Nanobody substitutions against a biotin attachment protein

The target, biotin attachment protein from Dictyoglomus (possibly one domain of it): MVKNIVMPKVSDVMENGTVTTWLKKEGEKIQKGEPLLEIEVEKAIMEIESEYDGYLRKILVKEGETVPVGTVLAYVTDTLDEEIPE

The starting nanobody, numbered sequentially like the target: DVQLVESGGGLVQAGGSLRVSCAASGRTSSLSLMGWFRQAPGKEREFVAAIILVFGTTYYADSVKGRFTISRDSAKNTVYLQMNSLKPEDTAVYYCAAAVRVSLRRHRGTSAYDYWGQGTQVTVSS

Predicted starting complex, target first:
């Protein structure tokens, strides 16, 4: 099952965030609660943790990119051989 | 490169109020999170409260919710902890802590913080 990692709304007034660092690589096994990436919103740097157990399959938003809240940042799947969207 | 200095500790009777302050100096523009921990004798340092500096979002330990309020003075790089309805169980050294990064799920742990003050004693007598 494909699960989306999205740019979270970390404040009531947030519209956009910048991905600053991915802490995991494509293909890595991840656990719920594990840090996946850091984002910058205004001057705050936020660690974003996985909501899921599984595998980080594809990173869609690269380091340095600014995207709106809700943008799909990456795909997570239960197994490495599941199909993922393009 | 960041220094934190607490002040405002003291002796107060149960049911009373006290405000402690933490002034940050140095390279404070890099800080995203500030908070308070406390340590009673023989116990581990425990989370009390934290605030995301730019957003004003606050977090509290269950044991202090409704009694303590964390706030900030962005003009002075100072955070405050207003402690109301104090109990003898609140007796501890209160430490200011600061972090460059906000961990949404780990900010209650000491490992999430990069800088620490030397502490201020709060004693609540019955």

The structures and binding effects described here, however plausible, are computed predictions and not measurements.

Round 1. Problem: The binder's Leu104, in CDR3, rests against the target's Met46. What happens with tryptophan in its place? Solution: The predicted effect is negative, and the starting nanobody remains the best design so far. The variant cannot be placed reliably, so contacts offer no explanation, though the larger ring may lack room in this arrangement.

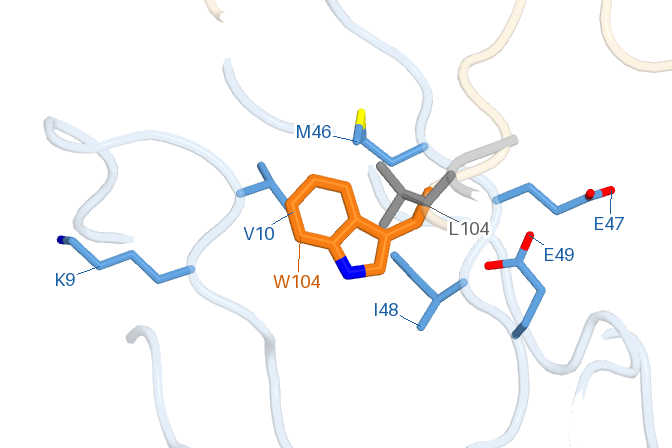
Tryptophan in place of Leu104 near the target's Val10, Met46 and Ile48, with the old side chain gray, the new one orange and target residues blue. In every panel, a dashed line is a polar contact in that particular model; the text follows the consensus of the predictions, so the two can differ.

Round 2. Problem: In CDR2, Ile52 grazes the target's Ala44 and Met46, while Phe55 lies against its Val10, Ser11, Val41, Glu42 and Ala44. What about valine in place of Ile52 and tyrosine in place of Phe55? Solution: The pair is predicted to destabilize the complex greatly and is dropped. No dependable pose emerges. Tyrosine's hydroxyl might be buried without a partner, but valine could also contribute.

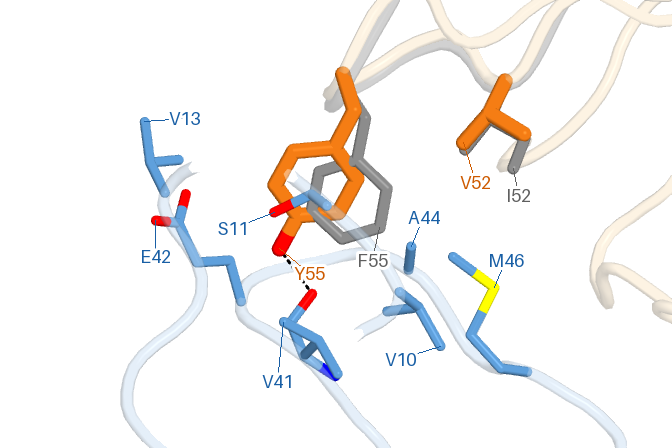
Valine at 52 and tyrosine at 55, with the target's Val10, Val41, Glu42 and Ala44.

Round 3. Problem: Arg106, in CDR3, touches the target's Pro35 and forms salt bridges with its Glu47 and Glu49. How does proline in place of Arg106 fare, together with leucine in place of the lightly engaged Ile52? Solution: The modelled interaction gets much weaker, and neither is kept. The pose is uncertain. Proline cannot form salt bridges and restricts the backbone, a plausible cost, although leucine's share is unknown.

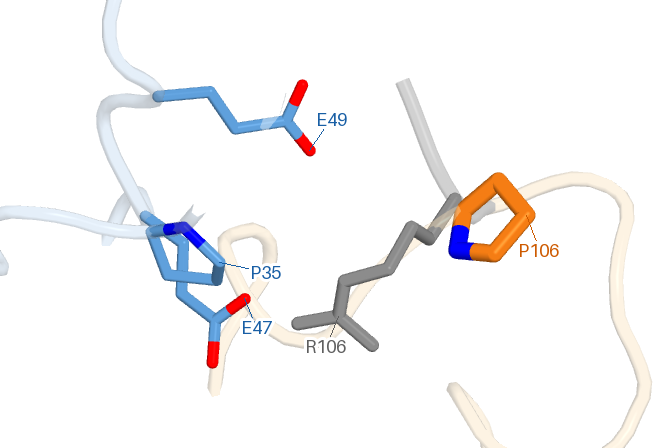
Proline at 106, laid onto the earlier pose, with the target's Pro35, Glu47 and Glu49.

Round 4. Problem: Ile52 only brushes the target's Ala44 and Met46. What does valine in place of Ile52 do by itself? Solution: It is expected to reduce affinity, so isoleucine stays. With no trustworthy pose, the cause is unclear; the lost methyl group may help support the loop.

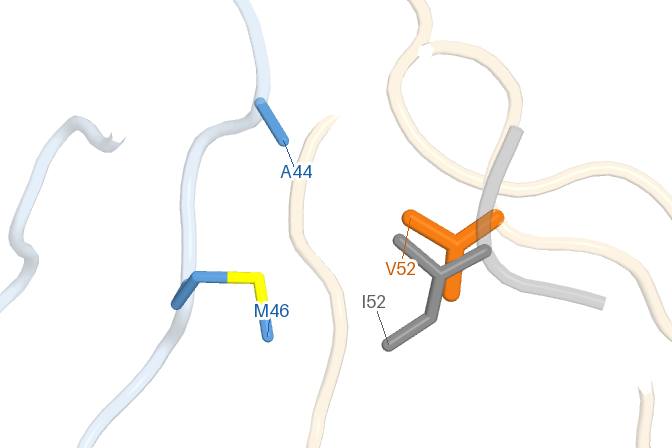
Valine at 52, with the target's Ala44 and Met46.

Round 5. Problem: Val102, in CDR3, touches the target's Met46 and makes backbone hydrogen bonds with its Ile45 and Glu47, while Phe55 covers the patch around its Val10 and Val41. What follows from tryptophan in place of Val102 and isoleucine in place of Phe55? Solution: The combination is predicted to be very damaging and is discarded. No pose is convincing. A bulky ring could disturb the backbone pairing, but the effects cannot be separated.

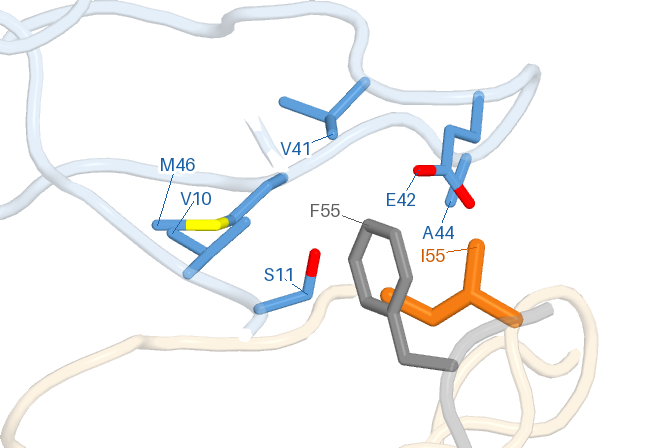
Isoleucine at 55, with the target's Val10, Ser11, Val41 and Glu42.

Round 6. Problem: Thr57, in CDR2, skims the target's Val10, and Val100, in CDR3, skims its Ile45. What about isoleucine in place of Thr57 and aspartate in place of Val100? Solution: The predicted effect is negative, and both are left behind. The binder's placement is unresolved. A new negative charge near a glutamate-rich target strand is one possible liability.

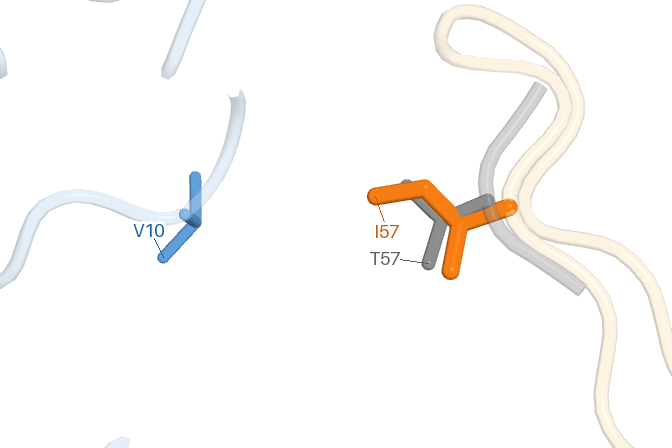
Isoleucine at 57, with the target's Val10.

Round 7. Problem: Ser32, in CDR1, touches the target's Ala44 and hydrogen-bonds to the backbone of its Ile45; Leu104 meets its Met46. How do tyrosine in place of Ser32 and isoleucine in place of Leu104 fare? Solution: The modelled interaction gets weaker, so the starting design stands. There is no reliable pose to inspect, though tyrosine seems too long to reproduce serine's close hydrogen bond.

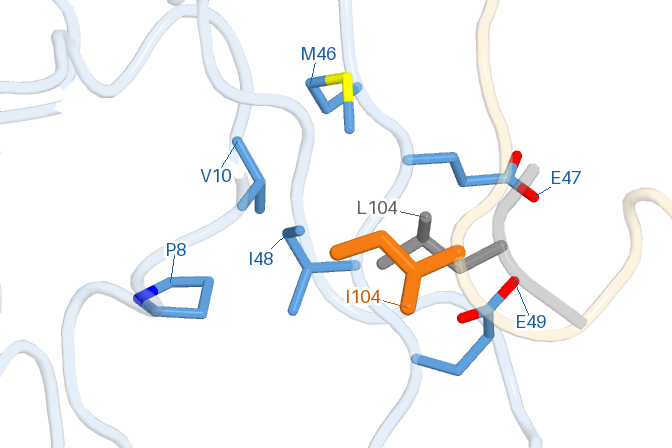
Isoleucine at 104, with the target's Val10, Met46 and Ile48.

Round 8. Problem: Ser103, in CDR3, hydrogen-bonds to the target's Glu49. What happens with asparagine in place of Ser103? Solution: This is predicted to stabilize the complex, and it becomes the best design so far. Asn103 hydrogen-bonds to both Glu47 and Glu49 and rests against the latter, while the binder's Leu104 now reaches the target's Val10. The longer amide probably spans the glutamates better than a hydroxyl can.

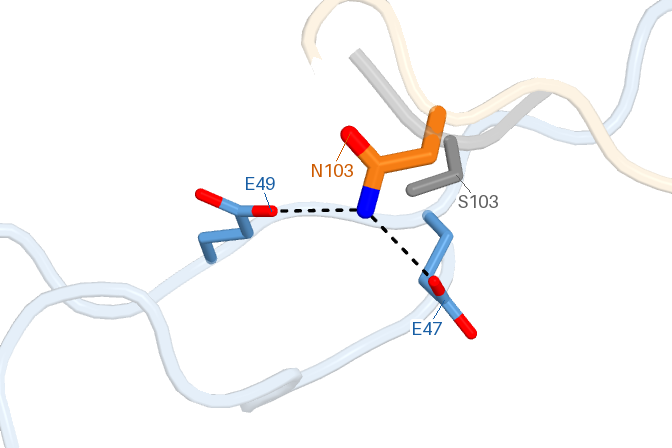
Asparagine at 103, with the target's Glu47 and Glu49.

Round 9. Problem: With Asn103 present, Leu104 touches the target's Val10 and Met46. What does tryptophan in place of Leu104 do here? Solution: It is expected to reduce affinity sharply, and leucine stays. The pose is again uncertain. If crowding is the cause, Asn103 does nothing to relieve it.

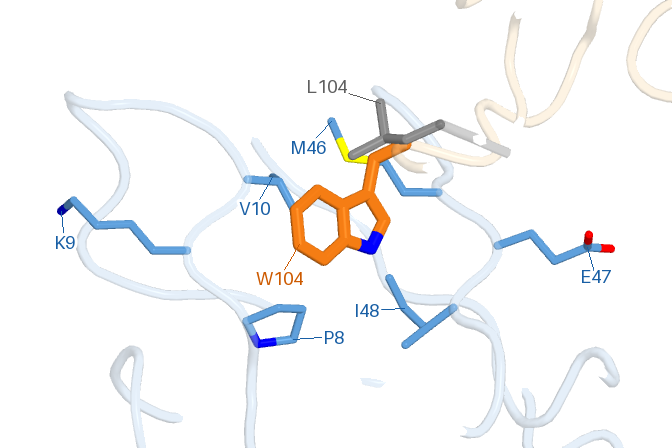
Tryptophan at 104, with the target's Pro8, Val10, Met46 and Ile48.

Round 10. Problem: In CDR3, Arg105 lies against the target's Glu49 and forms a salt bridge with it, while Gly109 makes no lasting target contact. What about asparagine in place of Arg105 and aspartate in place of Gly109? Solution: The predicted effect is positive, and both join the best design so far. Asn105 hydrogen-bonds to Glu49 and stays against it, Asp109 makes no steady contact, and Leu104 loses the target's Val10. The contacts do not readily explain the gain; a compact amide may fit better, or aspartate may steady the loop.

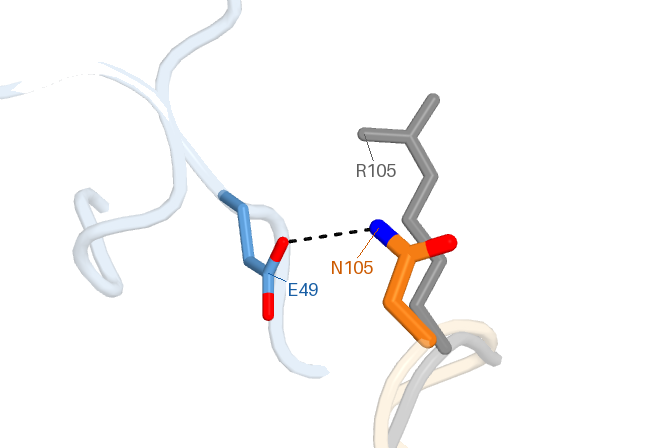
Asparagine at 105, with the target's Glu49.

Round 11. Problem: Val100 has a faint contact with the target's Ile45, and Leu104 sits against its Met46. What follows from proline in place of Val100 and tryptophan in place of Leu104? Solution: A large destabilization of the complex is predicted, and neither is retained. No credible pose appears. Tryptophan has already fared poorly alone, and proline may additionally distort CDR3.

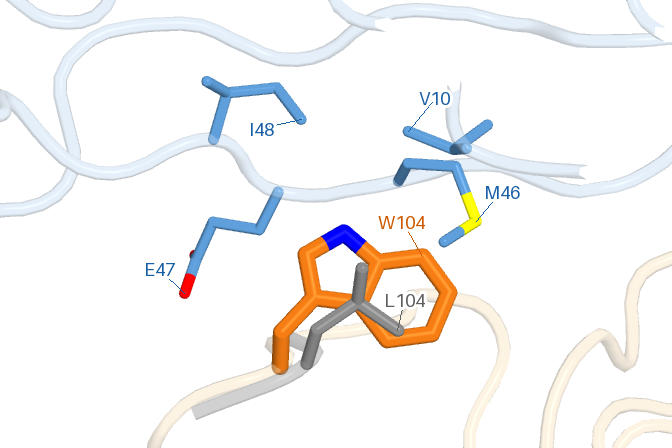
Tryptophan at 104, laid onto the earlier pose, with the target's Val10, Met46 and Ile48.

Round 12. Problem: Arg101, in CDR3, touches the target's Glu38 and Ile45 and forms a salt bridge with Glu38; Ile52 now grazes only its Met46. How does valine in place of both Arg101 and Ile52 fare? Solution: The modelled interaction gets far weaker, and the pair is rejected. Val101 touches Glu38, Ile45 and Glu47 but offers no charge. Val52 has no steady contact, and the binder's Phe55 leaves the target's Ala44. The missing salt bridge probably matters, though Val52 was also unfavorable alone.

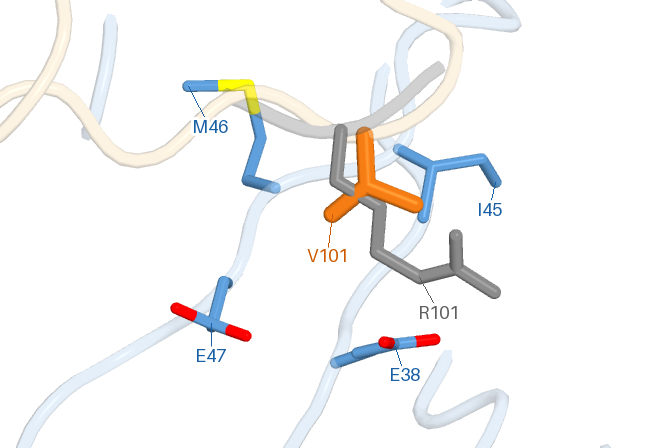
Valine at 101, with the target's Glu38, Ile45 and Glu47.

Round 13. Problem: Leu104 contacts the target's Met46, and Asn105 hydrogen-bonds to its Glu49. What about proline in place of Leu104 and arginine back in place of Asn105? Solution: This is predicted to be highly damaging and is not carried forward. Pro104 still touches Met46, and Arg105 restores the salt bridge, so the contacts reveal little. Proline's rigid backbone, lacking an amide hydrogen, may suit this strand poorly, but the return to arginine could also cost something.

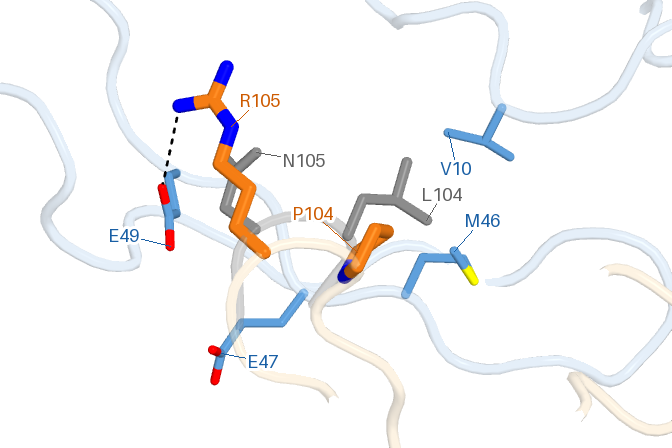
Proline at 104 and arginine at 105, with the target's Met46, Glu47 and Glu49.

Round 14. Problem: Ser32 contacts the target's Ala44 and the backbone of its Ile45; Val102 pairs with the backbone of Ile45 and Glu47 and touches Met46. What happens with glutamine in place of Ser32 and phenylalanine in place of Val102? Solution: Affinity is expected to fall steeply, and both are dropped. The binder shifts: Gln32 meets Met46, Phe102 touches Val10 and Met46, and both hydrogen bonds to Ile45 disappear. The binder's Arg101 trades Glu38 for Glu47, which Asn103 releases. The added bulk seems to displace CDR3, and new contacts from Ile52 and Thr57 to the target's Val10 apparently cannot compensate.

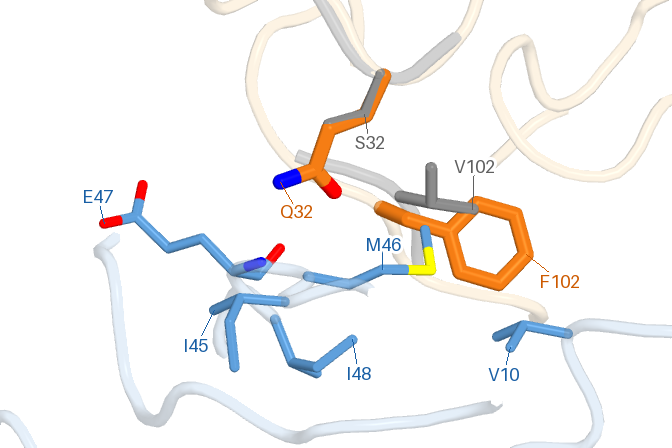
Glutamine at 32 and phenylalanine at 102 with the target's Val10, Ile45, Met46 and Glu47, the old binder laid onto the new pose.

Round 15. Problem: Phe55 now lies against the target's Val10, Ser11, Val41, Ala44 and Met46, and Leu104 also touches Met46. What about asparagine in place of Phe55 and tryptophan in place of Leu104? Solution: The pair is expected to enhance affinity greatly and becomes the best design so far. In a shifted pose, Asn55 hydrogen-bonds to the backbone of the target's Val41 and Glu42. Trp104 nestles against its Pro8, Val10 and Ile48 and pairs with the backbone of Glu47. The binder's Tyr59 and Asn105 gain hydrogen bonds to the backbone of Val10 and Glu49 respectively, while Ser32 lets go and Arg101 leaves Ile45. Tryptophan was unfavorable whenever Phe55 was present, so removing that ring may let it settle beside Val10. Asparagine is not tested alone, so the credit belongs to the pair.

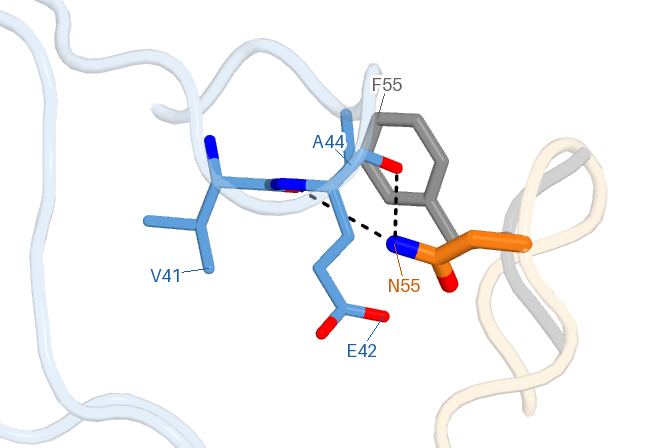
Asparagine at 55 with the target's Val41, Glu42 and Ala44, the old binder laid onto the new pose.

Round 16. Problem: Tyr59, in CDR2, hydrogen-bonds to the backbone of the target's Val10, and Trp104 covers its Pro8, Val10 and Ile48. How do phenylalanine in place of Tyr59 and arginine in place of Trp104 fare? Solution: The predicted effect is strongly negative, and neither is kept. The pose is uncertain, but phenylalanine lacks the bonding hydroxyl, and arginine would bring charge to a nonpolar patch.

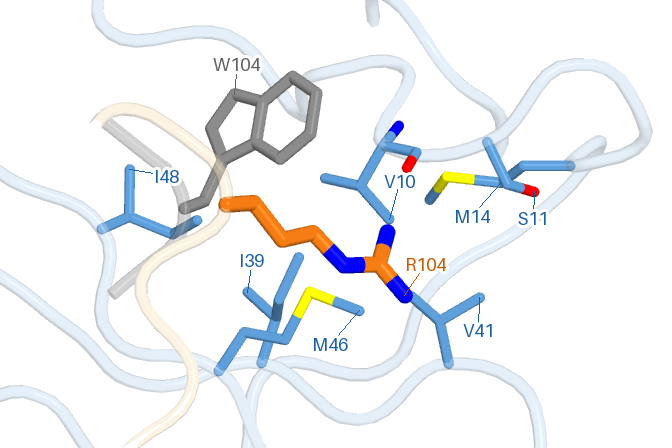
Arginine at 104, laid onto the earlier pose, with the target's Val10, Met46 and Ile48.

Round 17. Problem: Val54, in CDR2, touches the target's Lys43 and Ala44, while Trp104 occupies the patch around its Val10. What follows from aspartate in place of Val54 and tyrosine in place of Trp104? Solution: The complex is predicted to be less stable, so both are set aside. Asp54 retains only Ala44. Tyr104 keeps Val10, Ile48 and the Glu47 backbone pairing and hydrogen-bonds to the backbone of the target's Lys9, but loses Pro8. Reduced nonpolar contact at either position could be responsible.

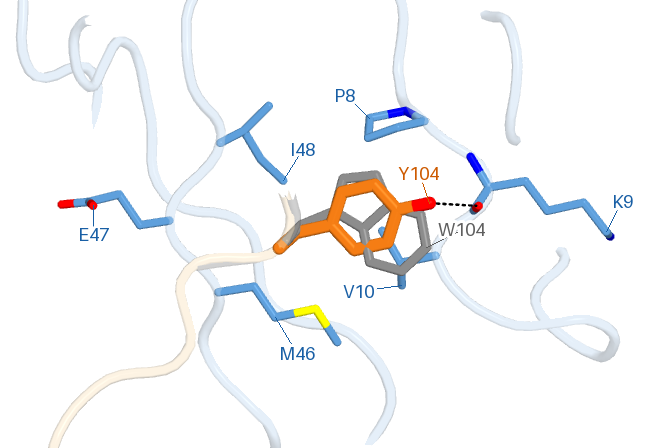
Tyrosine at 104, with the target's Pro8, Lys9, Val10 and Ile48.

Round 18. Problem: Thr57 now brushes the target's Ser11, and Tyr59 bonds to the backbone of its Val10. What about isoleucine in place of Thr57 and phenylalanine in place of Tyr59? Solution: The modelled interaction gets weaker, and the pair is dropped. Ile57 sits more firmly against Ser11 and the binder's Asn103 regains a hydrogen bond to the target's Glu47, but Phe59 merely grazes Val10. The lost hydroxyl is a likely cause, though isoleucine may contribute.

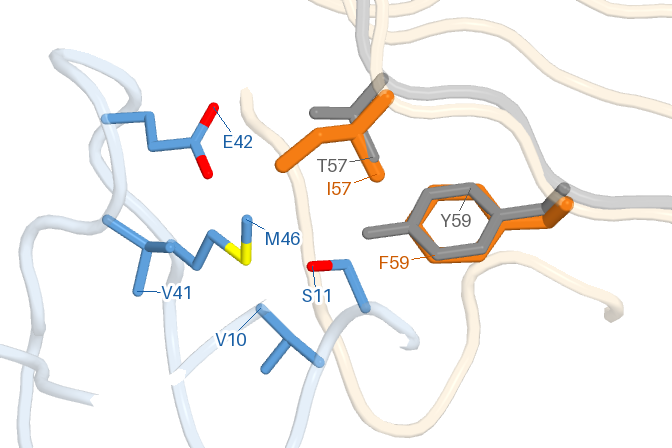
Isoleucine at 57 and phenylalanine at 59, with the target's Val10 and Ser11.

Round 19. Problem: Asn55 rests against the target's Glu42 and hydrogen-bonds to the backbone there and at Val41. What does glycine in place of Asn55 do? Solution: It is predicted to be damaging, and asparagine stays. Gly55 scarcely reaches Glu42, and the binder's Val54 loses the target's Ala44, although Thr57 gains a hydrogen bond to Glu42 and Ile52 meets Met46. Asparagine therefore seems to supply useful hydrogen bonds as well as making room.

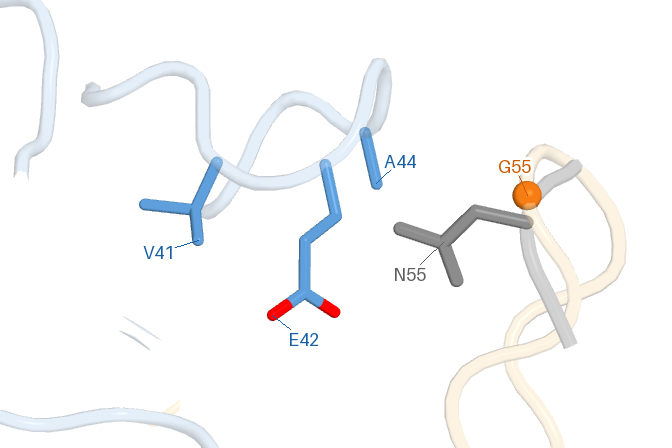
Glycine at 55, with the target's Val41, Glu42 and Ala44.

The best design overall comes from round 15 and carries Asn55, Asn103, Trp104, Asn105 and Asp109. Its predicted binding is far better than that of the starting nanobody, and its interface is modelled with confidence.

Its sequence: DVQLVESGGGLVQAGGSLRVSCAASGRTSSLSLMGWFRQAPGKEREFVAAIILVNGTTYYADSVKGRFTISRDSAKNTVYLQMNSLKPEDTAVYYCAAAVRVNWNRHRDTSAYDYWGQGTQVTVSS

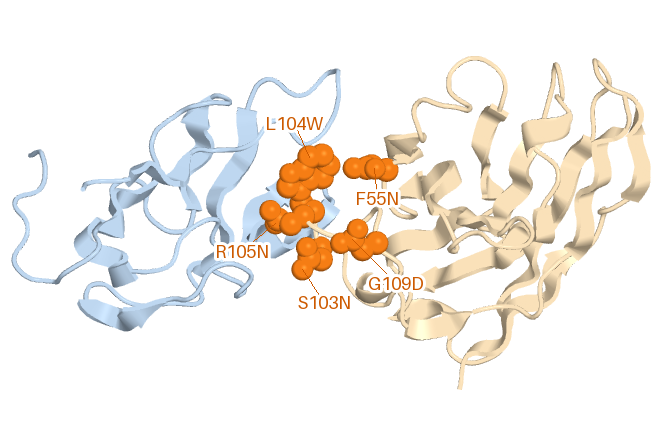
The whole final complex, with the target pale blue, the binder pale orange and side chains that differ from the start as orange spheres.

What does this target want from a binder? The predictions favor a CDR3 that runs along the target's strand from Met46 to Glu49, with the binder's Val102 and Trp104 pairing with the backbone of Glu47. The target's glutamates suit positive or hydrogen-bonding partners: Arg101 for Glu38, and Asn103, Asn105 and Arg106 for Glu49. Its nonpolar Pro8, Val10 and Ile48 suit tryptophan at binder position 104, but only in designs that have also lost Phe55.

In CDR2, the predictions favor asparagine at 55 for the backbone of the target's Val41 and Glu42, tyrosine at 59 for the backbone of its Val10, and the nonpolar Ile52 and Val54 beside its Ala44. They argue against shortening Ile52, reducing position 55 to glycine, or combining Trp104 with Phe55. Less certainly, since these substitutions come only in pairs, they disfavor proline in CDR3, bulky side chains at 32 or 102, charge at 104, and loss of the Arg101 charge or the Tyr59 hydroxyl.